Researcher: A loop asparagine that pairs its backbone with the binder's marks this site on an ArpU family transcriptional regulator from Paenibacillus. The binder is an antibody Fv, numbered sequentially along each chain.

Target: MENARFKQVKKTLMDAAILKIAFDERSPDDDQRIQEFRSIAESVELAVCQLTSQEQTLINSRYFNNEAMDTTDPEVYRAMGISAASYYKIRLKAFEKLAEHLHLGVDQIDDT

Starting Fv: VH: QVQLQQSGPGLVKPSGTLSLTCAVSGASISRGYQWSWVRQSPGRGLEWIGGIFGNGFAFYSPSLKSRVTMSVDQPKNQFSLHLTSVTAADTAVYYCARLDKNSAYWGQGTLVTVSS VL: DIQLTQSPSSLSVSVGDRVTITCRASQAIGKKLAWYQQKPGKAPKLLLYAASNLASGVPSRFSGSGSGTDFTLTISSLQPEDFATYYCQHSGLLIFFGGGTKVEIK

Modeller: Every structure and effect here comes from calculation, with nothing measured at the bench. Binder residues carry a VH or VL label; the rest, like that asparagine, N66, are the target's. The parent is the best design so far.

Researcher: What do VH S28A and VL L94F do?

Modeller: Predicted affinity is lower. VH S28 has no lasting contact, while VL L94 rests against A79. A phenyl ring may fit poorly there, but the variant cannot be placed reliably.

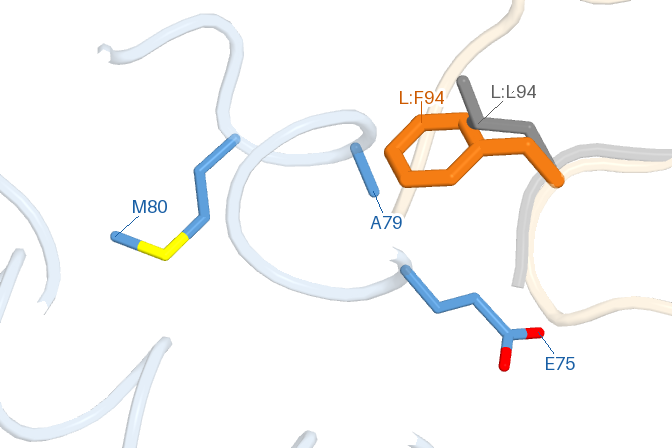
VL L94F overlaid on the parent's pose near E75, A79 and M80, with the old side chain gray, the new orange and target residues blue. Here and below, any dashes link polar atoms that lie close in one sampled model; the text follows the consensus of the predictions, so the two can differ.

Researcher: And VH Y33W with VL L93M?

Modeller: The calculation strongly disfavors them. In the parent, VH Y33 grazes N66 and VL L93 sits on hydrophobic V76 and A79. The variant's binding position is uncertain, and either edit could be responsible.

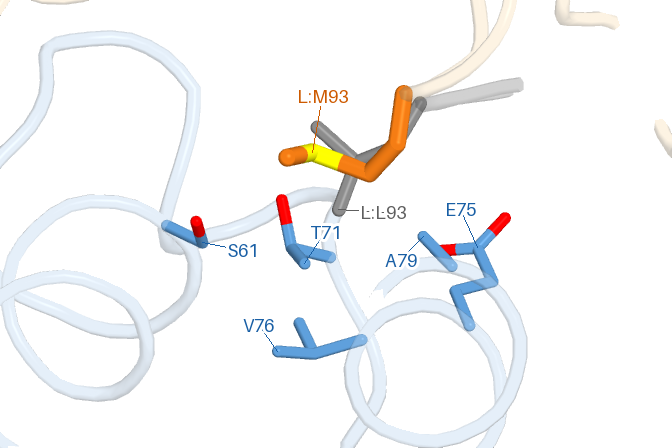
VL L93M near S61, V76 and A79.

Researcher: What about VH S30H with VH Y33L?

Modeller: They are expected to reduce affinity. VH S30 has no regular partner and VH Y33 only brushes N66. With no dependable structure for the variant, contacts don't explain the drop.

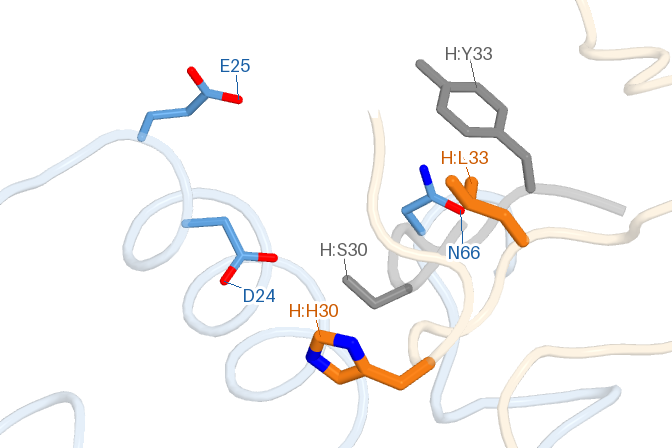
VH S30H and VH Y33L near D24, E25 and N66.

Researcher: VH S30A with VL L94W?

Modeller: The predicted effect is negative, and the new contacts are unclear. Both variants with an aromatic replacing VL L94 fall behind, hinting that leucine better suits the surface at A79, though each carries a second edit.

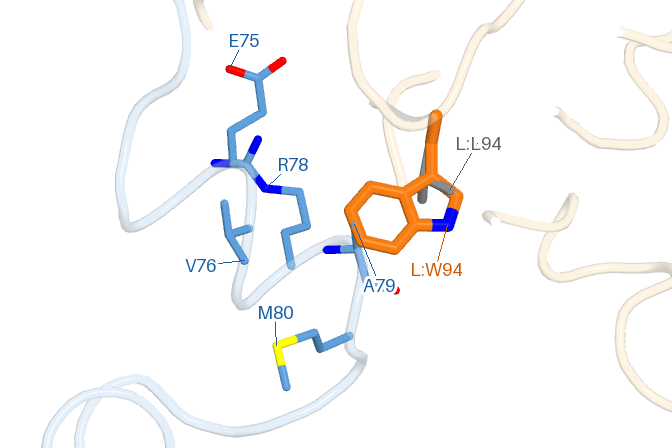
VL L94W overlaid on the parent's pose near V76, R78, A79 and M80.

Researcher: How about VH F57V with VL L94F?

Modeller: Predicted affinity is much lower. The edits remove the VH F57 ring from N60 and S61 and enlarge the side chain at A79. No trustworthy arrangement emerges to show what valine does instead.

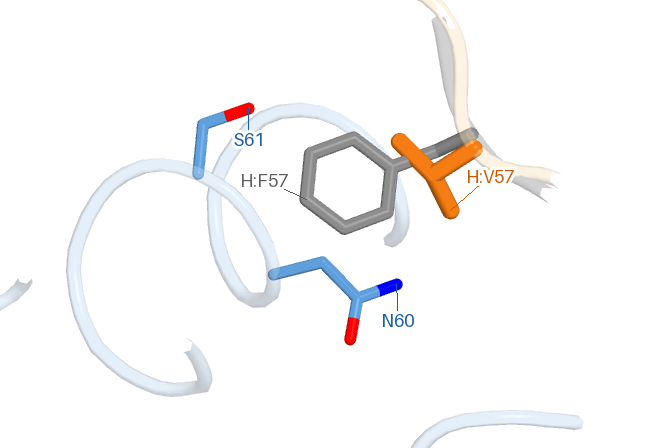
VH F57V overlaid on the parent's pose beside N60 and S61.

Researcher: VH R31E with VL L93F?

Modeller: They are predicted to destabilize the complex, so the starting design remains the parent. VH R31 has no persistent contact in it. Phenylalanine may crowd V76 and A79 where VL L93 fits, but the variant's geometry is unresolved.

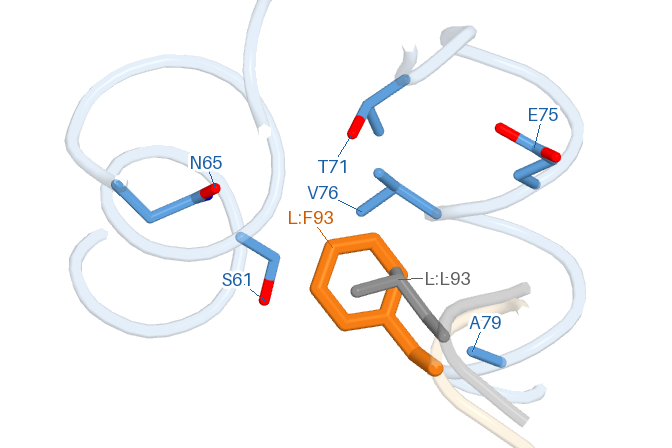
VL L93F near S61, N65, V76 and A79.

Researcher: What happens with VH Q34R and VH F57T?

Modeller: They are expected to enhance affinity greatly, and both carry forward. VH Q34 has no stable partner, whereas arginine forms a salt bridge with E67. VH T57 gives up the ring's packing on N60 and S61, but lies against target T57 and hydrogen-bonds to N60 through a hydroxyl that valine lacks. VH F53, VH N55 and VH K101 also gain packing on S61, N60 and D70, respectively. Either edit or both may supply the benefit.

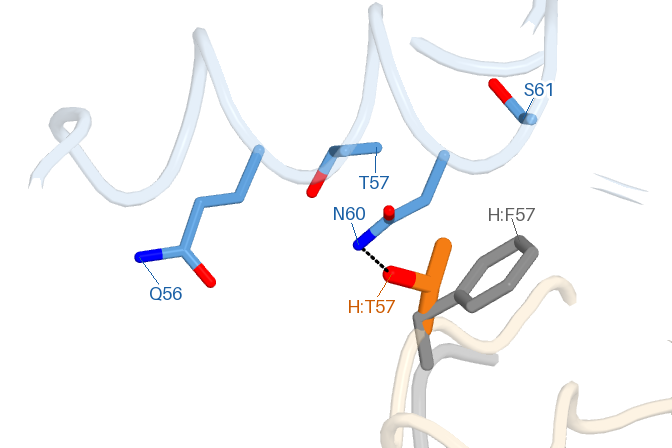
VH F57T beside target Q56, T57, N60 and S61.

Researcher: On that parent, VH S28P with VH N55S?

Modeller: Predicted affinity is higher, making this the new parent. Proline packs against D24, where serine had no consistent contact, and may stiffen CDR-H1. VH S55 keeps the hydrogen bond to N60 while shedding asparagine's packing there.

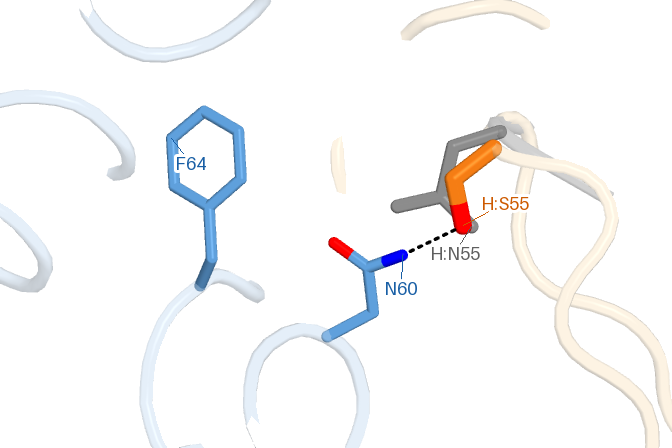
VH N55S beside N60 and F64.

Researcher: VH F53Y with VL K32R?

Modeller: The pair is disfavored by the calculation. Tyrosine covers S61 and N65 as phenylalanine does, and arginine repeats lysine's hydrogen bond to the D70 backbone and salt bridge with E75. These unchanged contacts offer no explanation.

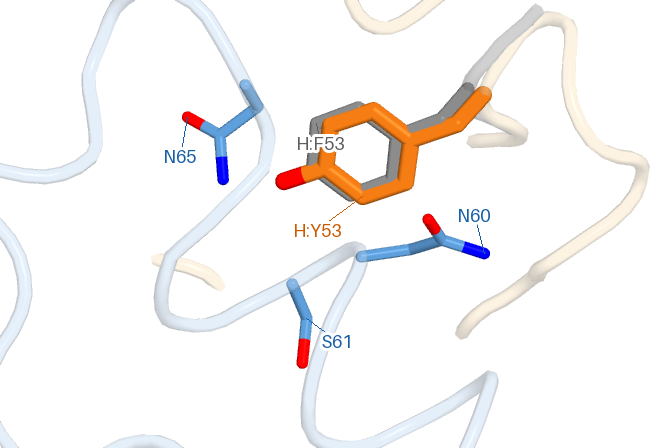
VH F53Y near N60, S61 and N65.

Researcher: What of VH T57Q with VH L99Y?

Modeller: The predicted effect is strongly negative. Glutamine keeps threonine's contacts and reaches Q56, while tyrosine loses leucine's faint touch on E67. VH K101 loses its salt bridge with D70 and its backbone hydrogen bond to E67. That disturbance of CDR-H3 may outweigh the gains: acidic VH D100 no longer sits near E67, and the VH R34 bridge to E67, absent in this parent, returns.

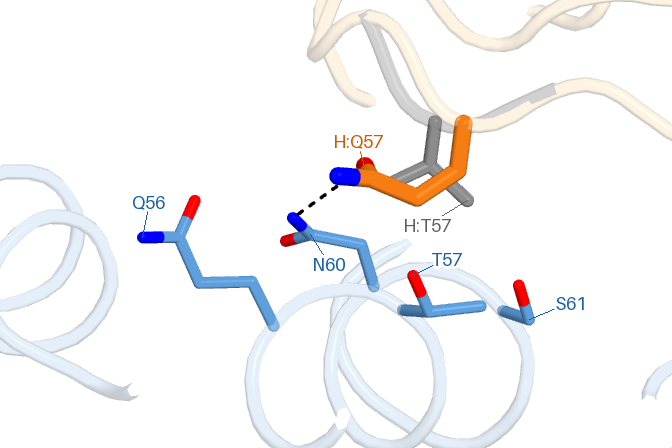
VH T57Q beside target Q56, T57, N60 and S61.

Researcher: And VH G32P with VH F53Y?

Modeller: They are predicted to stabilize the complex, and both join the parent. Proline retains glycine's backbone pairing with N66 and adds packing against A17, K20, I21 and N65. Tyrosine stays on S61 and N65. Since VH F53Y also appears in a disfavored variant, proline seems the likelier contributor, though it isn't tested alone.

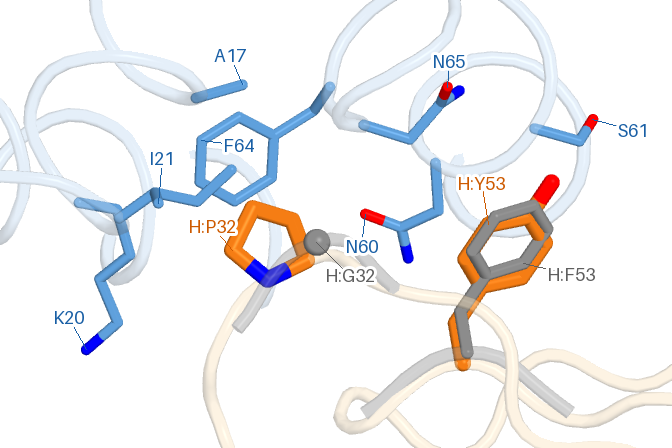
VH G32P and VH F53Y near A17, K20, I21, S61 and N65.

Researcher: VH Y53D with VL G92N?

Modeller: Predicted affinity is lower. Aspartate only skims N60, abandoning the ring's place on S61 and N65. VL N92 presses on E75, which glycine hardly reaches, but VH T57 loses packing on N60 and VL L94 leaves A79. The missing aromatic surface is a plausible cause.

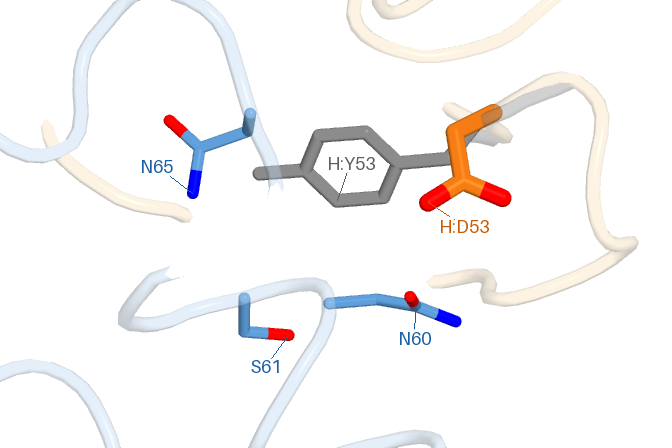
VH Y53D near N60, S61 and N65.

Researcher: How do VH R31T and VH S55N fare?

Modeller: They are expected to reduce affinity. In this parent VH R31 lies on I21 and forms a salt bridge with E25. Threonine keeps I21 but trades the bridge for packing and a hydrogen bond at D24, while asparagine bonds to Q56 as well as N60. Neighbouring contacts shift too, with VH P28 moving from E25 to D24 and VH P32 from N65 to F64. The new hydrogen bonds may not repay the lost charge pair.

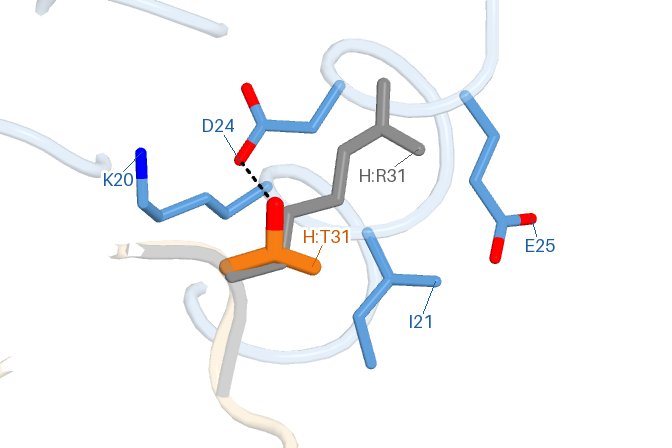
VH R31T near K20, I21, D24 and E25.

Researcher: VH R31Y with VL L94D?

Modeller: The calculation heavily disfavors this variant, which has no reliable placement. Tyrosine cannot replace arginine's charge at E25, and aspartate probably suits nonpolar A79 less well than leucine does.

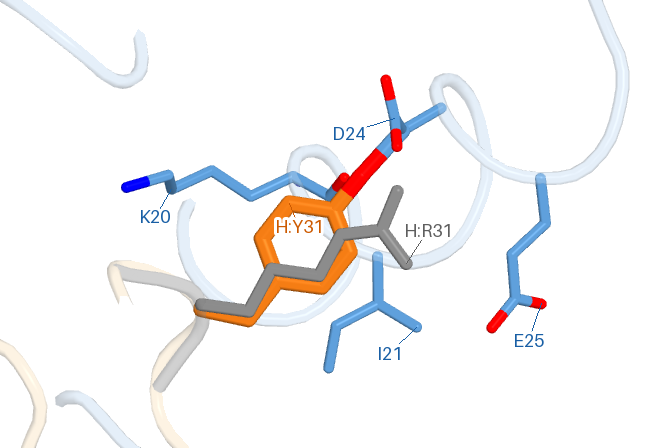
VH R31Y near K20, I21, D24 and E25.

Researcher: What about VH R31E with VH P32S?

Modeller: The predicted effect is negative. Glutamate loses I21 and E25 and scarcely reaches K20, and VH P28 also leaves E25. Serine keeps the N66 pairing and bonds to the A17 backbone, but lacks proline's packing. Both charge and shape may matter.

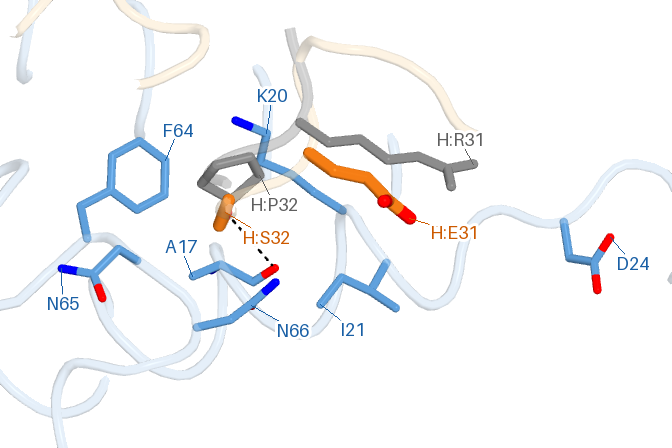
VH P32S and VH R31E near A17, K20, I21 and N66.

Researcher: VH S55T with VL K32L?

Modeller: Predicted affinity is far lower. Leucine lacks the charged amine that VL K32 offers E75 and the D70 backbone, while threonine could in principle still bond to N60. That points toward the VL edit, tentatively, because the variant's structure is uncertain.

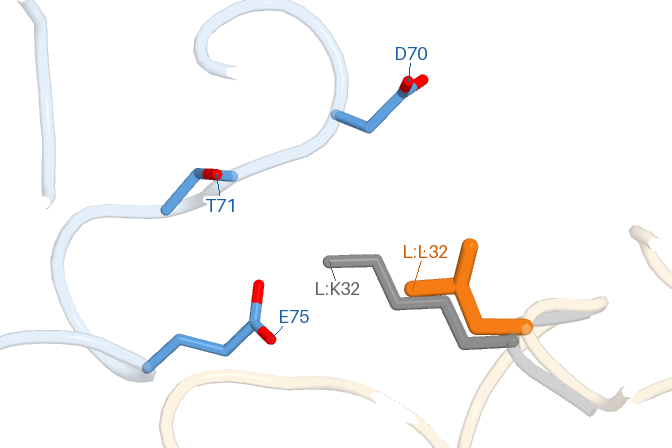
VL K32L overlaid on the parent's pose near D70, T71 and E75.

Researcher: And VH R31K with VH F59V?

Modeller: They are predicted to destabilize the complex substantially. Lysine stays on I21 and bonds to its backbone, but misses the E25 salt bridge despite its charge; VH P28 loses E25 too. VH F59 spans target T57, S61, A79 and M80, whereas valine just brushes S61 and A79, probably leaving a gap.

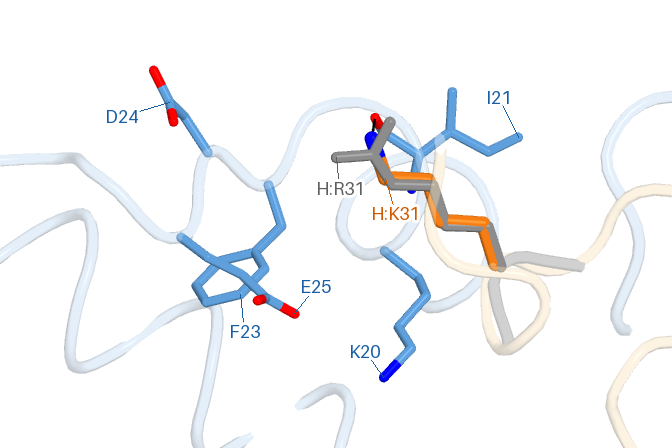
VH R31K near K20, I21, D24 and E25.

Researcher: Which design is best overall?

Modeller: The one carrying VH S28P, VH G32P, VH Q34R, VH F53Y, VH N55S and VH F57T, with VL unchanged. Its predicted affinity is much higher than the starting design's, and its interface is modelled with confidence.

Final Fv: VH: QVQLQQSGPGLVKPSGTLSLTCAVSGAPISRPYRWSWVRQSPGRGLEWIGGIYGSGTAFYSPSLKSRVTMSVDQPKNQFSLHLTSVTAADTAVYYCARLDKNSAYWGQGTLVTVSS VL: DIQLTQSPSSLSVSVGDRVTITCRASQAIGKKLAWYQQKPGKAPKLLLYAASNLASGVPSRFSGSGSGTDFTLTISSLQPEDFATYYCQHSGLLIFFGGGTKVEIK

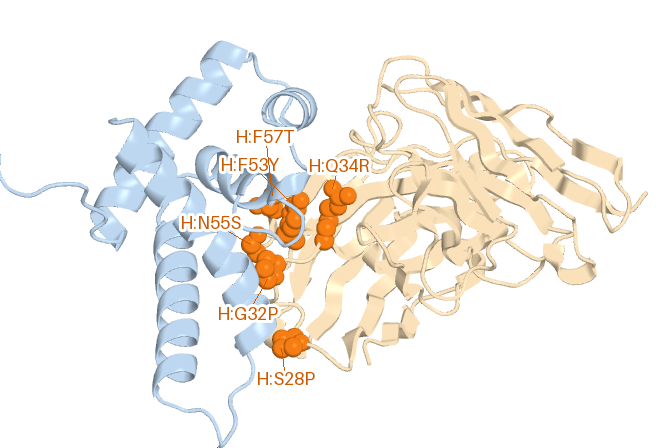
The whole final complex, with the target pale blue, the binder pale orange and side chains that differ from the start as orange spheres.

Researcher: So what does this target want from a binder?

Modeller: The edits come in pairs, so preferences at single positions are inferences. In CDR-H1, the predictions favor VH P28 against E25, VH R31 reaching I21 and E25, and VH P32 packing on the helix around I21 while pairing with N66. VH R34 belongs to the most favorable step, though its bridge to E67 does not persist in the final model.

In CDR-H2, they favor small hydroxyl side chains, VH S55 and VH T57, at N60, flanked by the aromatics VH Y53 and VH F59. Positive VH K101 and VL K32 meet acidic D70 and E75, while VL L93 and VL L94 cover the hydrophobic patch at V76 and A79.

The calculations disfavor variants that swap those leucines for bulkier or charged residues, strip the flanking aromatic rings, or replace VH R31 or VL K32, even with a residue of the same charge.